# Fitting a nanobody to an exposed strand edge

The edge of a β-sheet poses a double problem for a binder. Its backbone hydrogen bonds demand precise geometry, while its side chains place greasy and charged groups close together. Here the site belongs to a transthyretin/hydroxyisourate hydrolase domain-containing protein from Actinomycetes, possibly shown as a single domain. It includes strand residues K32 to R36, W48 on another strand, and the loop from S49 to P52.

Target sequence: MKLSIHITDSAFGVAAADVDVLLRCHVDGGWKDLVRGRTGADGTLAVWSGAPLESGVYQLVCDLDGYYAILGTVPLHPRAIVEFRVSDPVADLHLPLVVSSHSCLSYRGVS

Starting nanobody (VHH): EVQLVESGGGLVQAGGSLRLSCVASGITISGRYMAWYRQPPGNERDWVATITIDMIYYADSVKGRFTVSRDNAKNTLYLQMNSLEPEDTATYYCWDNYNQIWGQGTLVTVSS

Here is the predicted structure of the unmutated complex.
């Protein structure tokens, strides 16, 4: 199963590079950290690939404070948290995230 | 340049044990999604085990017999394989999810 994210900065229509991303899973009333990564120059990150990802509830936590600090801006959302379900049969997921200093938009993309 | 180098493979009798090593260079393995795969002769590469920040996952066929660990000081990923069976015969590969790279593999042969 493959899970990927693509972060775009809508203010200038450019890729949001070097955004820190954490994948975590919901287990027993809490969260367990799985993977940390950073978006590349094209704003993408291959978060999870190869191994099966168990059915359940997951979050992608994207550090917008860190990204916008380099740009000299304090964003309304210090982080974007995209909570999503993985269900059987497990399919590849691509999750675009469009951000600005005042907004976040997430949806399921075509992988 | 990121490289993964596996070692520790060899010939072992059924019921025996081996410990595989994957030495990483060009990256720090701490807190990373890394995995072991294996390719039996004439077959496709199969997932064996995954280590993440907080969770470790195993394929059903190896659960209870194999253990993944890492030594951050040596920048090395381990696969401890116990109670080996002839069906475990394969080339074993280390995988780094972030860089999407494989090691060269190490051959394990389990004789009956």
């Amino acid at each position: 199963m493959k899970l990927s994210i693509h972060i775009t900065d809508s203010a200038f229509g450019v890729a949001a590079a070097d955004v820190d991303v954490l994948l975590r899973c919901h287990v027993d009333g809490g969260w367990k950290d799985l993977v940390r990564g950073r978006t590349g120059a094209d704003g993408t990150l291959a978060v999870w690939s190869g191994a099966p990802l168990e059915s359940g509830v997951y979050q992608l936590v994207c550090d917008l404070d860190g990204y916008y600090a380099i740009l000299g801006t304090v964003p309304l959302h210090p982080r974007a948290i995209v909570e999503f379900r993985v269900s059987d049969p497990v399919a590849d997921l691509h999750l675009p995230l469009v951000v600005s200093s005042h907004s976040c938009l997430s949806y399921r993309g075509v992988s | 340049e990121v490289q993964l180098v596996e070692s520790g493979g060899g010939l072992v009798q059924a019921g025996g044990s081996l410990r595989l090593s994957c030495v990483a260079s060009g990256i720090t393995i701490s807190g990373r999604y890394m995995a072991w795969y294996r390719q039996p002769p004439g077959n496709e590469r199969d997932w064996v085990a995954t280590i993440t920040i907080d969770m470790i996952y195993y394929a059903d066929s190896v659960k209870g017999r194999f253990t993944v660990s890492r030594d951050n000081a040596k920048n090395t990923l381990y696969l401890q394989m116990n109670s080996l069976e002839p069906e475990d015969t394969a080339t074993y590969y280390c995988w780094d999810n972030y860089n999407q790279i494989w090691g060269q593999g190490t051959l394990v042969t389990v004789s009956s």

All structures and binding outcomes here come from computation, and none has been measured. Numbering runs sequentially along each chain, without an antibody numbering scheme. Every round makes replacements in the parent sequence, the best nanobody so far, and is judged against it.

## CDR2 and the strand edge

What happens when T52V/I53R/Y57D in CDR2 is combined with Y98F in CDR3? Predicted binding is far weaker, and no reliable complex emerges. In the parent sequence, binder T52 and Y57 both rest on target L34 and W48, I53 lies along target D33 to R36, and Y98 touches target G37 and L45. Putting charges at two nonpolar contacts could be costly, but the four replacements cannot be separated.

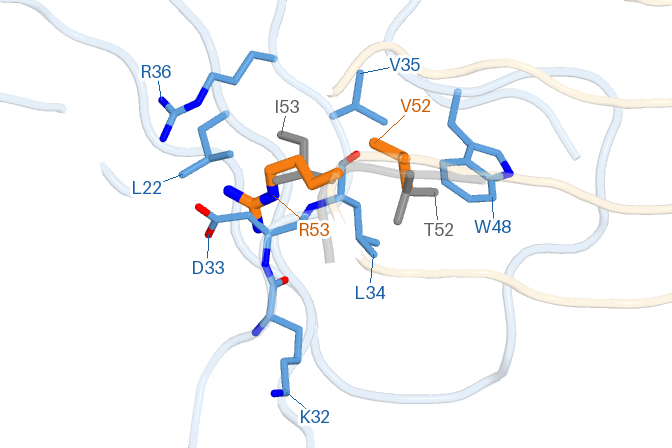
I53R and T52V, laid onto the parent's pose near target L34, V35 and W48, with old side chains gray, new ones orange and target residues blue. Only one of the repeated predictions is pictured each time, with dashes for its possible hydrogen bonds; the discussion ignores those that don't recur across predictions.

How does I53L fare alone? It is predicted to bind much worse. Binder I53 packs against target D33, L34, V35 and R36, and its backbone hydrogen-bonds to that of L34. Leucine has the same size, yet its placement is uncertain. Isoleucine branches next to the backbone and favors an extended strand, which may help this pairing.

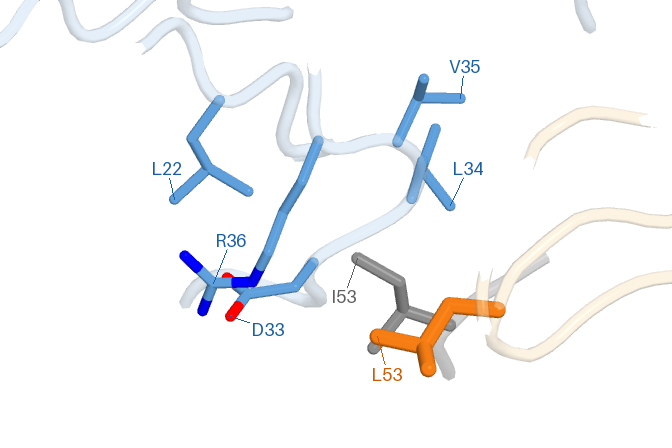
I53L beside target L22 and D33 to R36.

What about I53W at the same CDR2 position? Predicted binding is again far weaker, with no dependable docking. Tryptophan offers more nonpolar surface, but its rigid rings may not fit where isoleucine holds close to the target strand.

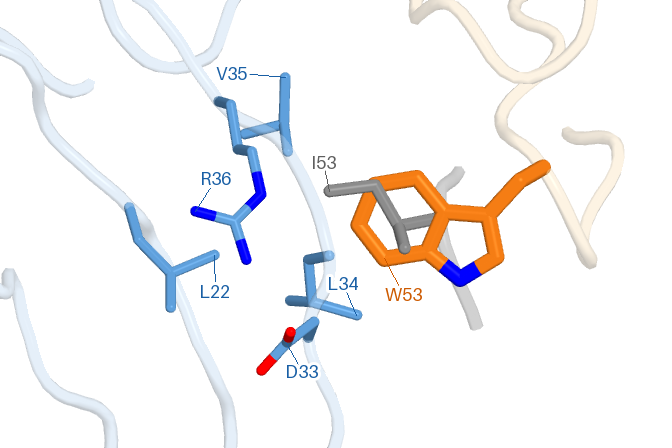
I53W with target L22, L34, V35 and R36.

What does T50M do in CDR2? The variant is predicted to bind far worse. Binder T50 only grazes target W48 and A51, so a longer side chain might seem able to add contact. Instead the binding arrangement becomes uncertain, perhaps because there is too little room for methionine.

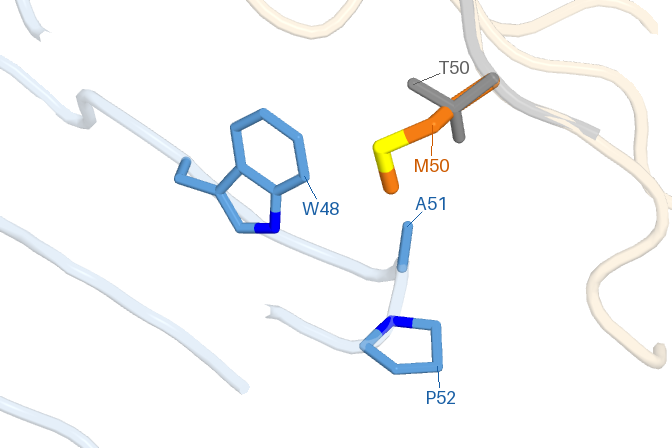
T50M, laid onto the parent's pose near target W48, A51 and P52.

## Around target W48 and S49

How does N97H in CDR3 compare? Predicted binding is stronger, and this becomes the parent sequence. Binder N97 hydrogen-bonds to the backbones of target V47 and S49 and to the S49 side chain. Histidine gives up the V47 bond, keeps those to S49, and packs against W48 and S49. Binder Y37 also gains a bond to the target G50 backbone, while binder Y57 loses contact with target W48, and binder Y98 with target G37 and L45. A ring that can both pack and hydrogen-bond plausibly suits this partly polar spot.

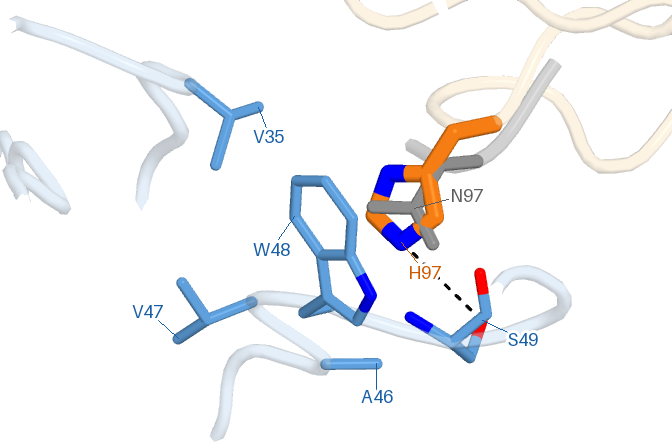
N97H beside target V47, W48 and S49.

What follows from T52I in CDR2? Predicted binding drops sharply, and the model finds no convincing placement. Binder T52 sits against target L34 and W48, which might appear to welcome isoleucine. The result suggests that the space is tight, that threonine's hydroxyl matters, or both.

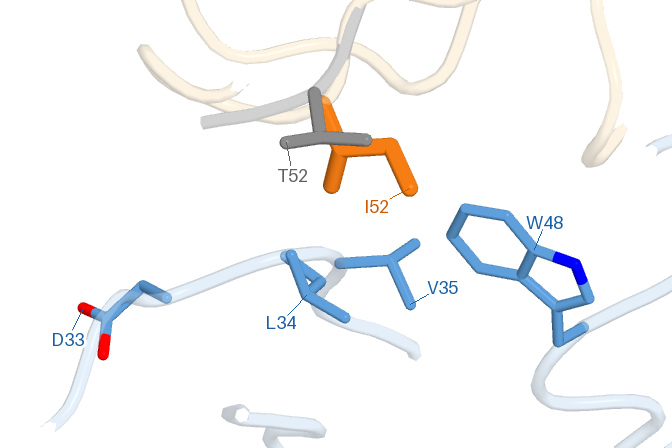
T52I, laid onto the parent's pose near target L34 and W48.

What is the effect of Y33K in CDR1? This design is predicted to bind much worse, with no trustworthy complex. Binder Y33 covers target V35, W48 and A51 and hydrogen-bonds to the S49 and A51 backbones. Lysine would put a flexible, charged side chain on a largely nonpolar patch, probably a poor exchange.

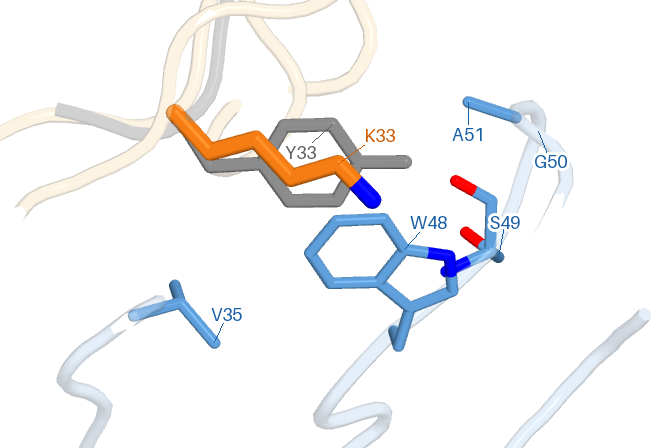
Y33K, laid onto the parent's pose near target V35 and W48 to A51.

## Beside target K32 and D33

How does D54R in CDR2 turn out? Predicted binding is far weaker. Binder D54 packs against target K32 and D33 and hydrogen-bonds to the D33 backbone, although this brings two negative charges close together. Arginine could in principle pair with D33, but no reliable complex forms in the model. The nearby positive charge of target K32 may count against it.

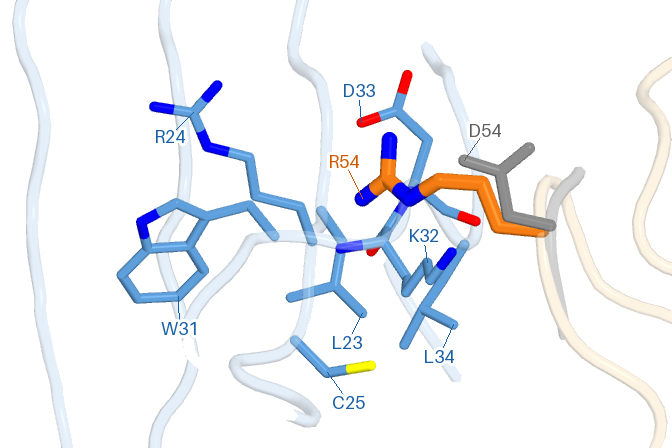
D54R, laid onto the parent's pose near target W31, K32 and D33.

What comes of T52F/D54H/M55W/H97I, spanning CDR2 and CDR3? It is predicted to bind far worse, and its position on the target is unresolved. Rings replace binder T52, D54 and M55, which line target K32 to L34, while isoleucine cannot make binder H97's side-chain hydrogen bonds. Crowding and lost polar contacts are both plausible, and no single replacement can be blamed.

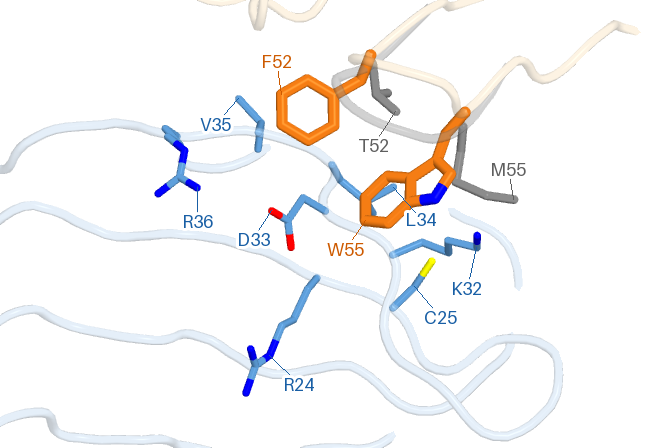
M55W and T52F, laid onto the parent's pose near target K32 to R36.

And D54E in CDR2? Predicted binding is stronger, so the replacement joins the parent sequence. Binder E54 makes the same contacts as aspartate, packing on target K32 and D33 and bonding to the D33 backbone, with the like charges still close. These contacts do not explain the gain, though the longer side chain might position its charge more comfortably.

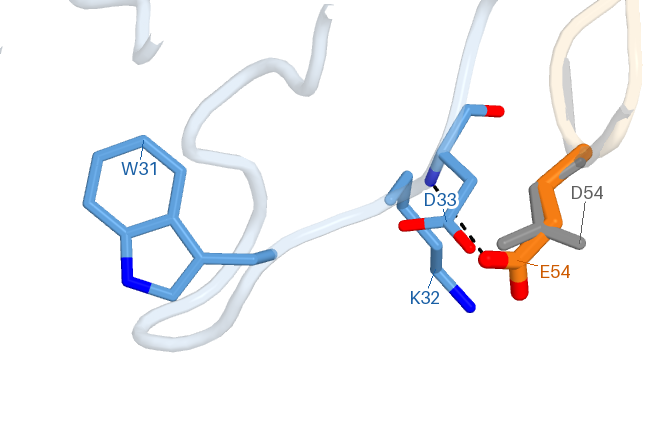
D54E beside target W31, K32 and D33.

## The target's S49 loop and its surroundings

What does W95H do in CDR3? Predicted binding is much weaker, and the docking becomes unreliable. Binder W95 lies against target G50. Glycine leaves the backbone exposed for a broad, flat ring to cover, and the smaller, more polar histidine probably does this less well.

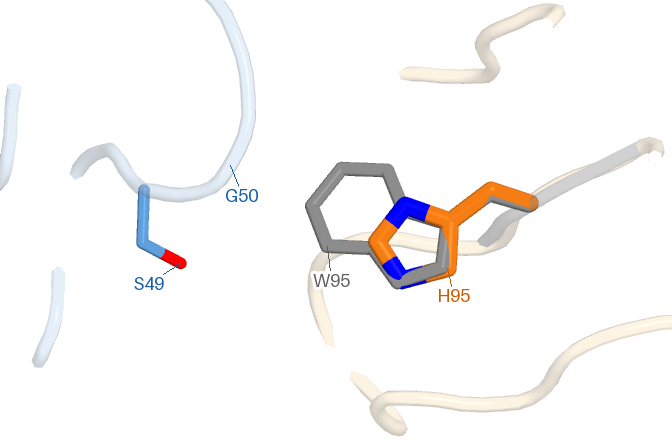
W95H, laid onto the parent's pose near target S49 and G50.

Where does Y33S in CDR1 lead? The variant is predicted to bind far worse. Serine still touches target V35 but loses tyrosine's packing on W48 and A51 and its hydrogen bonds to the loop. Elsewhere, binder Y37 loses its bond to target A51, binder T50 leaves target W48, and binder H97 trades a bond to the target S49 side chain for one to the V47 backbone. Serine seems too small to cover the patch.

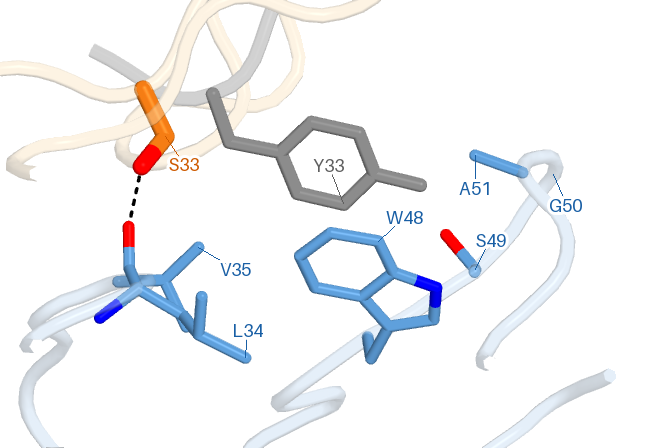
Y33S with target V35, W48, S49 and A51.

How does Y33R perform? Predicted binding is far weaker here too. Arginine reaches target W48 and bonds to the S49 backbone, but loses V35 and A51. The contacts of binder Y37 with target A51, binder T50 with target W48, and binder H97's packing on target S49 also disappear. Length alone apparently cannot replace nonpolar coverage of both V35 and W48.

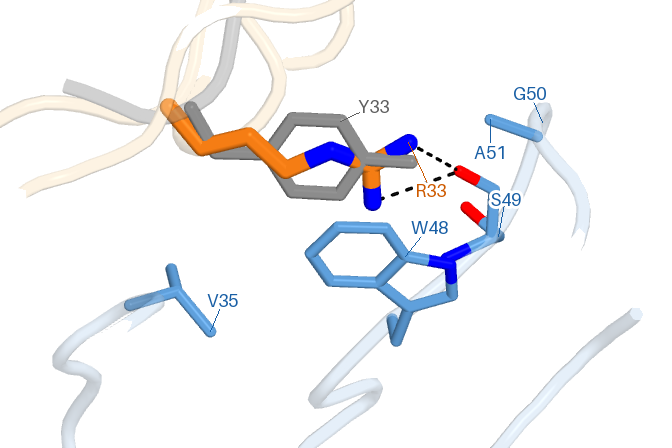
Y33R with target V35, W48, S49 and A51.

## Across the L34 and W48 face

What is the outcome of I53F in CDR2? It is predicted to bind much worse, with no settled placement. Like leucine and tryptophan, phenylalanine is hydrophobic but lacks isoleucine's branch beside the backbone. Together these results suggest that the contact with target D33 to R36 depends on shape.

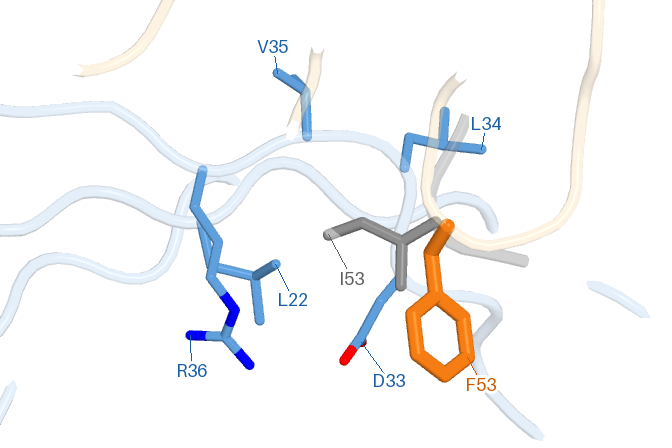
I53F beside target L22 and D33 to R36.

How about T52S, also in CDR2? Predicted binding falls steeply. Serine still contacts target L34 and W48, although binder H97 loses its bond to the target S49 backbone. That small change hardly explains so large an effect. Since isoleucine also fares badly, the position may need threonine's particular combination of methyl group, hydroxyl and size.

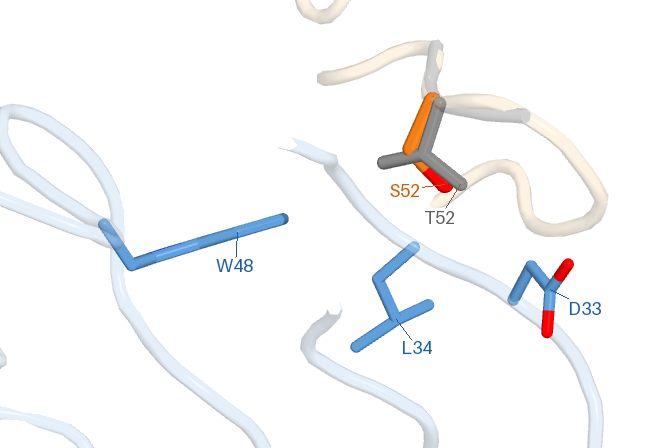
T52S beside target D33, L34 and W48.

What happens with R32K/Y33L/M55L/Y57F, across CDR1 and CDR2? The design is predicted to bind better and becomes the parent sequence. Binder position 32 makes no lasting target contact with either residue. Binder L33 keeps the packing on target V35 and W48, while giving up the A51 contact and tyrosine's hydrogen bonds. Binder L55 stays on target K32 and L34 but loses V27, and binder F57 retains the contacts with target L34 and E54. Binder Y37's bond to target A51 also goes.

With no new contacts, the gain is not readily explained, and it belongs to the four replacements together. It does suggest that position 33 can do without hydrogen bonds if a nonpolar side chain spans target V35 and W48.

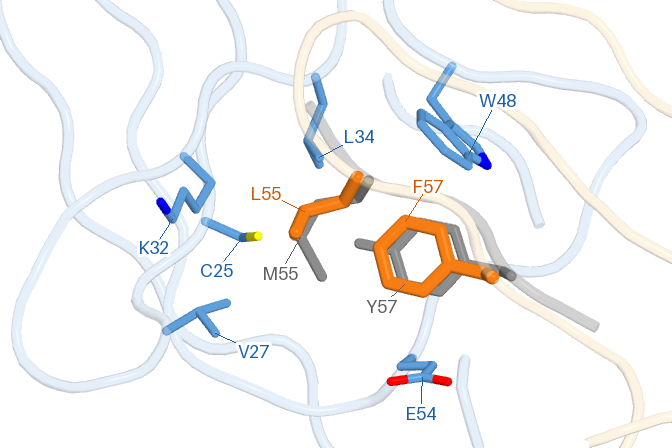
M55L and Y57F with target V27, K32, L34, W48 and E54.

What does W95Q bring to CDR3? Predicted binding is weaker. Binder W95 now packs on both target S49 and G50, whereas glutamine keeps no consistent contact, and binder Y37 loses its bond to the G50 backbone. As with histidine, a smaller polar residue seems unable to stand in for the broad ring.

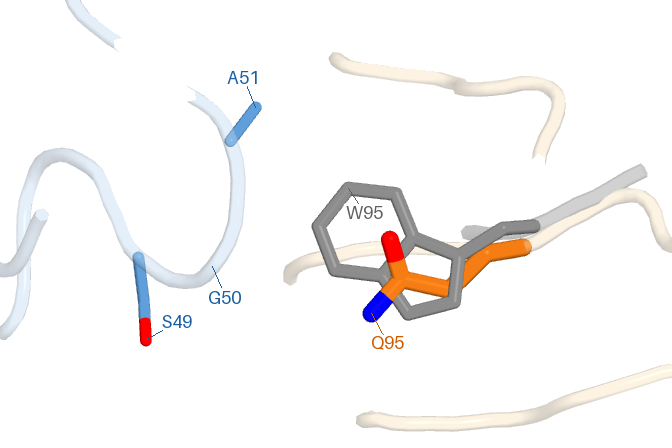
W95Q beside target S49, G50 and A51.

How does E54G/L55M/H97N/Y98D, in CDR2 and CDR3, compare? It is predicted to bind far worse. Binder G54 keeps only the backbone pairing with target D33, losing the packing on K32 and D33. Binder M55 adds contacts with target C25 and V27. Binder N97 hydrogen-bonds to target S49 but lacks histidine's packing on W48 and S49, and position 98 stays out of steady contact. The lost packing may outweigh methionine's extra reach, though the individual effects are not isolated.

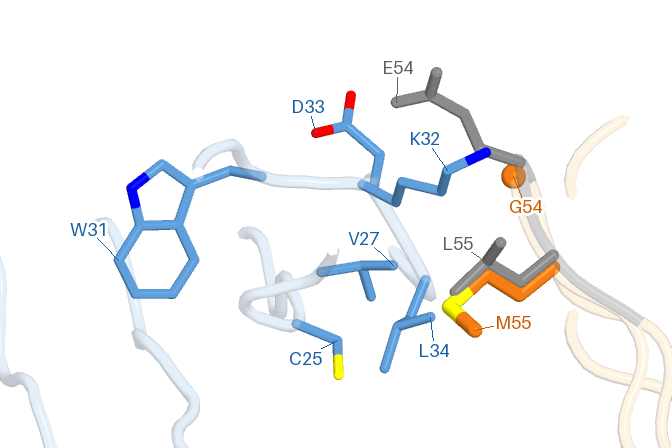
L55M and E54G with target C25, V27, K32, D33 and L34.

## What the target asks of a binder

The best design carries R32K/Y33L/D54E/M55L/Y57F/N97H and is predicted to bind far better than the starting nanobody, in a confidently modelled complex.

Final sequence: EVQLVESGGGLVQAGGSLRLSCVASGITISGKLMAWYRQPPGNERDWVATITIELIFYADSVKGRFTVSRDNAKNTLYLQMNSLEPEDTATYYCWDHYNQIWGQGTLVTVSS

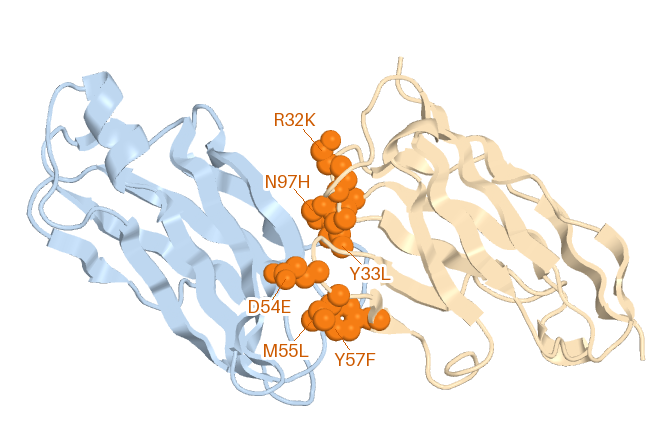
The whole final complex, with the target pale blue, the binder pale orange and side chains that differ from the start as orange spheres.

The predictions favor a closely fitted CDR2, with binder positions 53 and 54 pairing their backbones with target L34 and D33. They prefer threonine at 52, isoleucine at 53 and glutamate at 54, despite the neighboring target aspartate. Nonpolar residues at binder 55 and 57 cover target L34, although leucine and phenylalanine there are supported only as part of a combined change.

Around target W48 and its loop, the predictions favor a hydrophobic residue at binder 33 that reaches both V35 and W48, tryptophan at 95 over S49 and G50, and histidine at 97 for packing and hydrogen bonding together. Binder Y37, W47 and Q100 supply further loop contacts and are never varied.

The predictions disfavor methionine at binder 50, larger or smaller residues at 52, leucine or aromatic rings at 53, arginine at 54, small polar or positively charged residues at 33, and smaller polar residues at 95.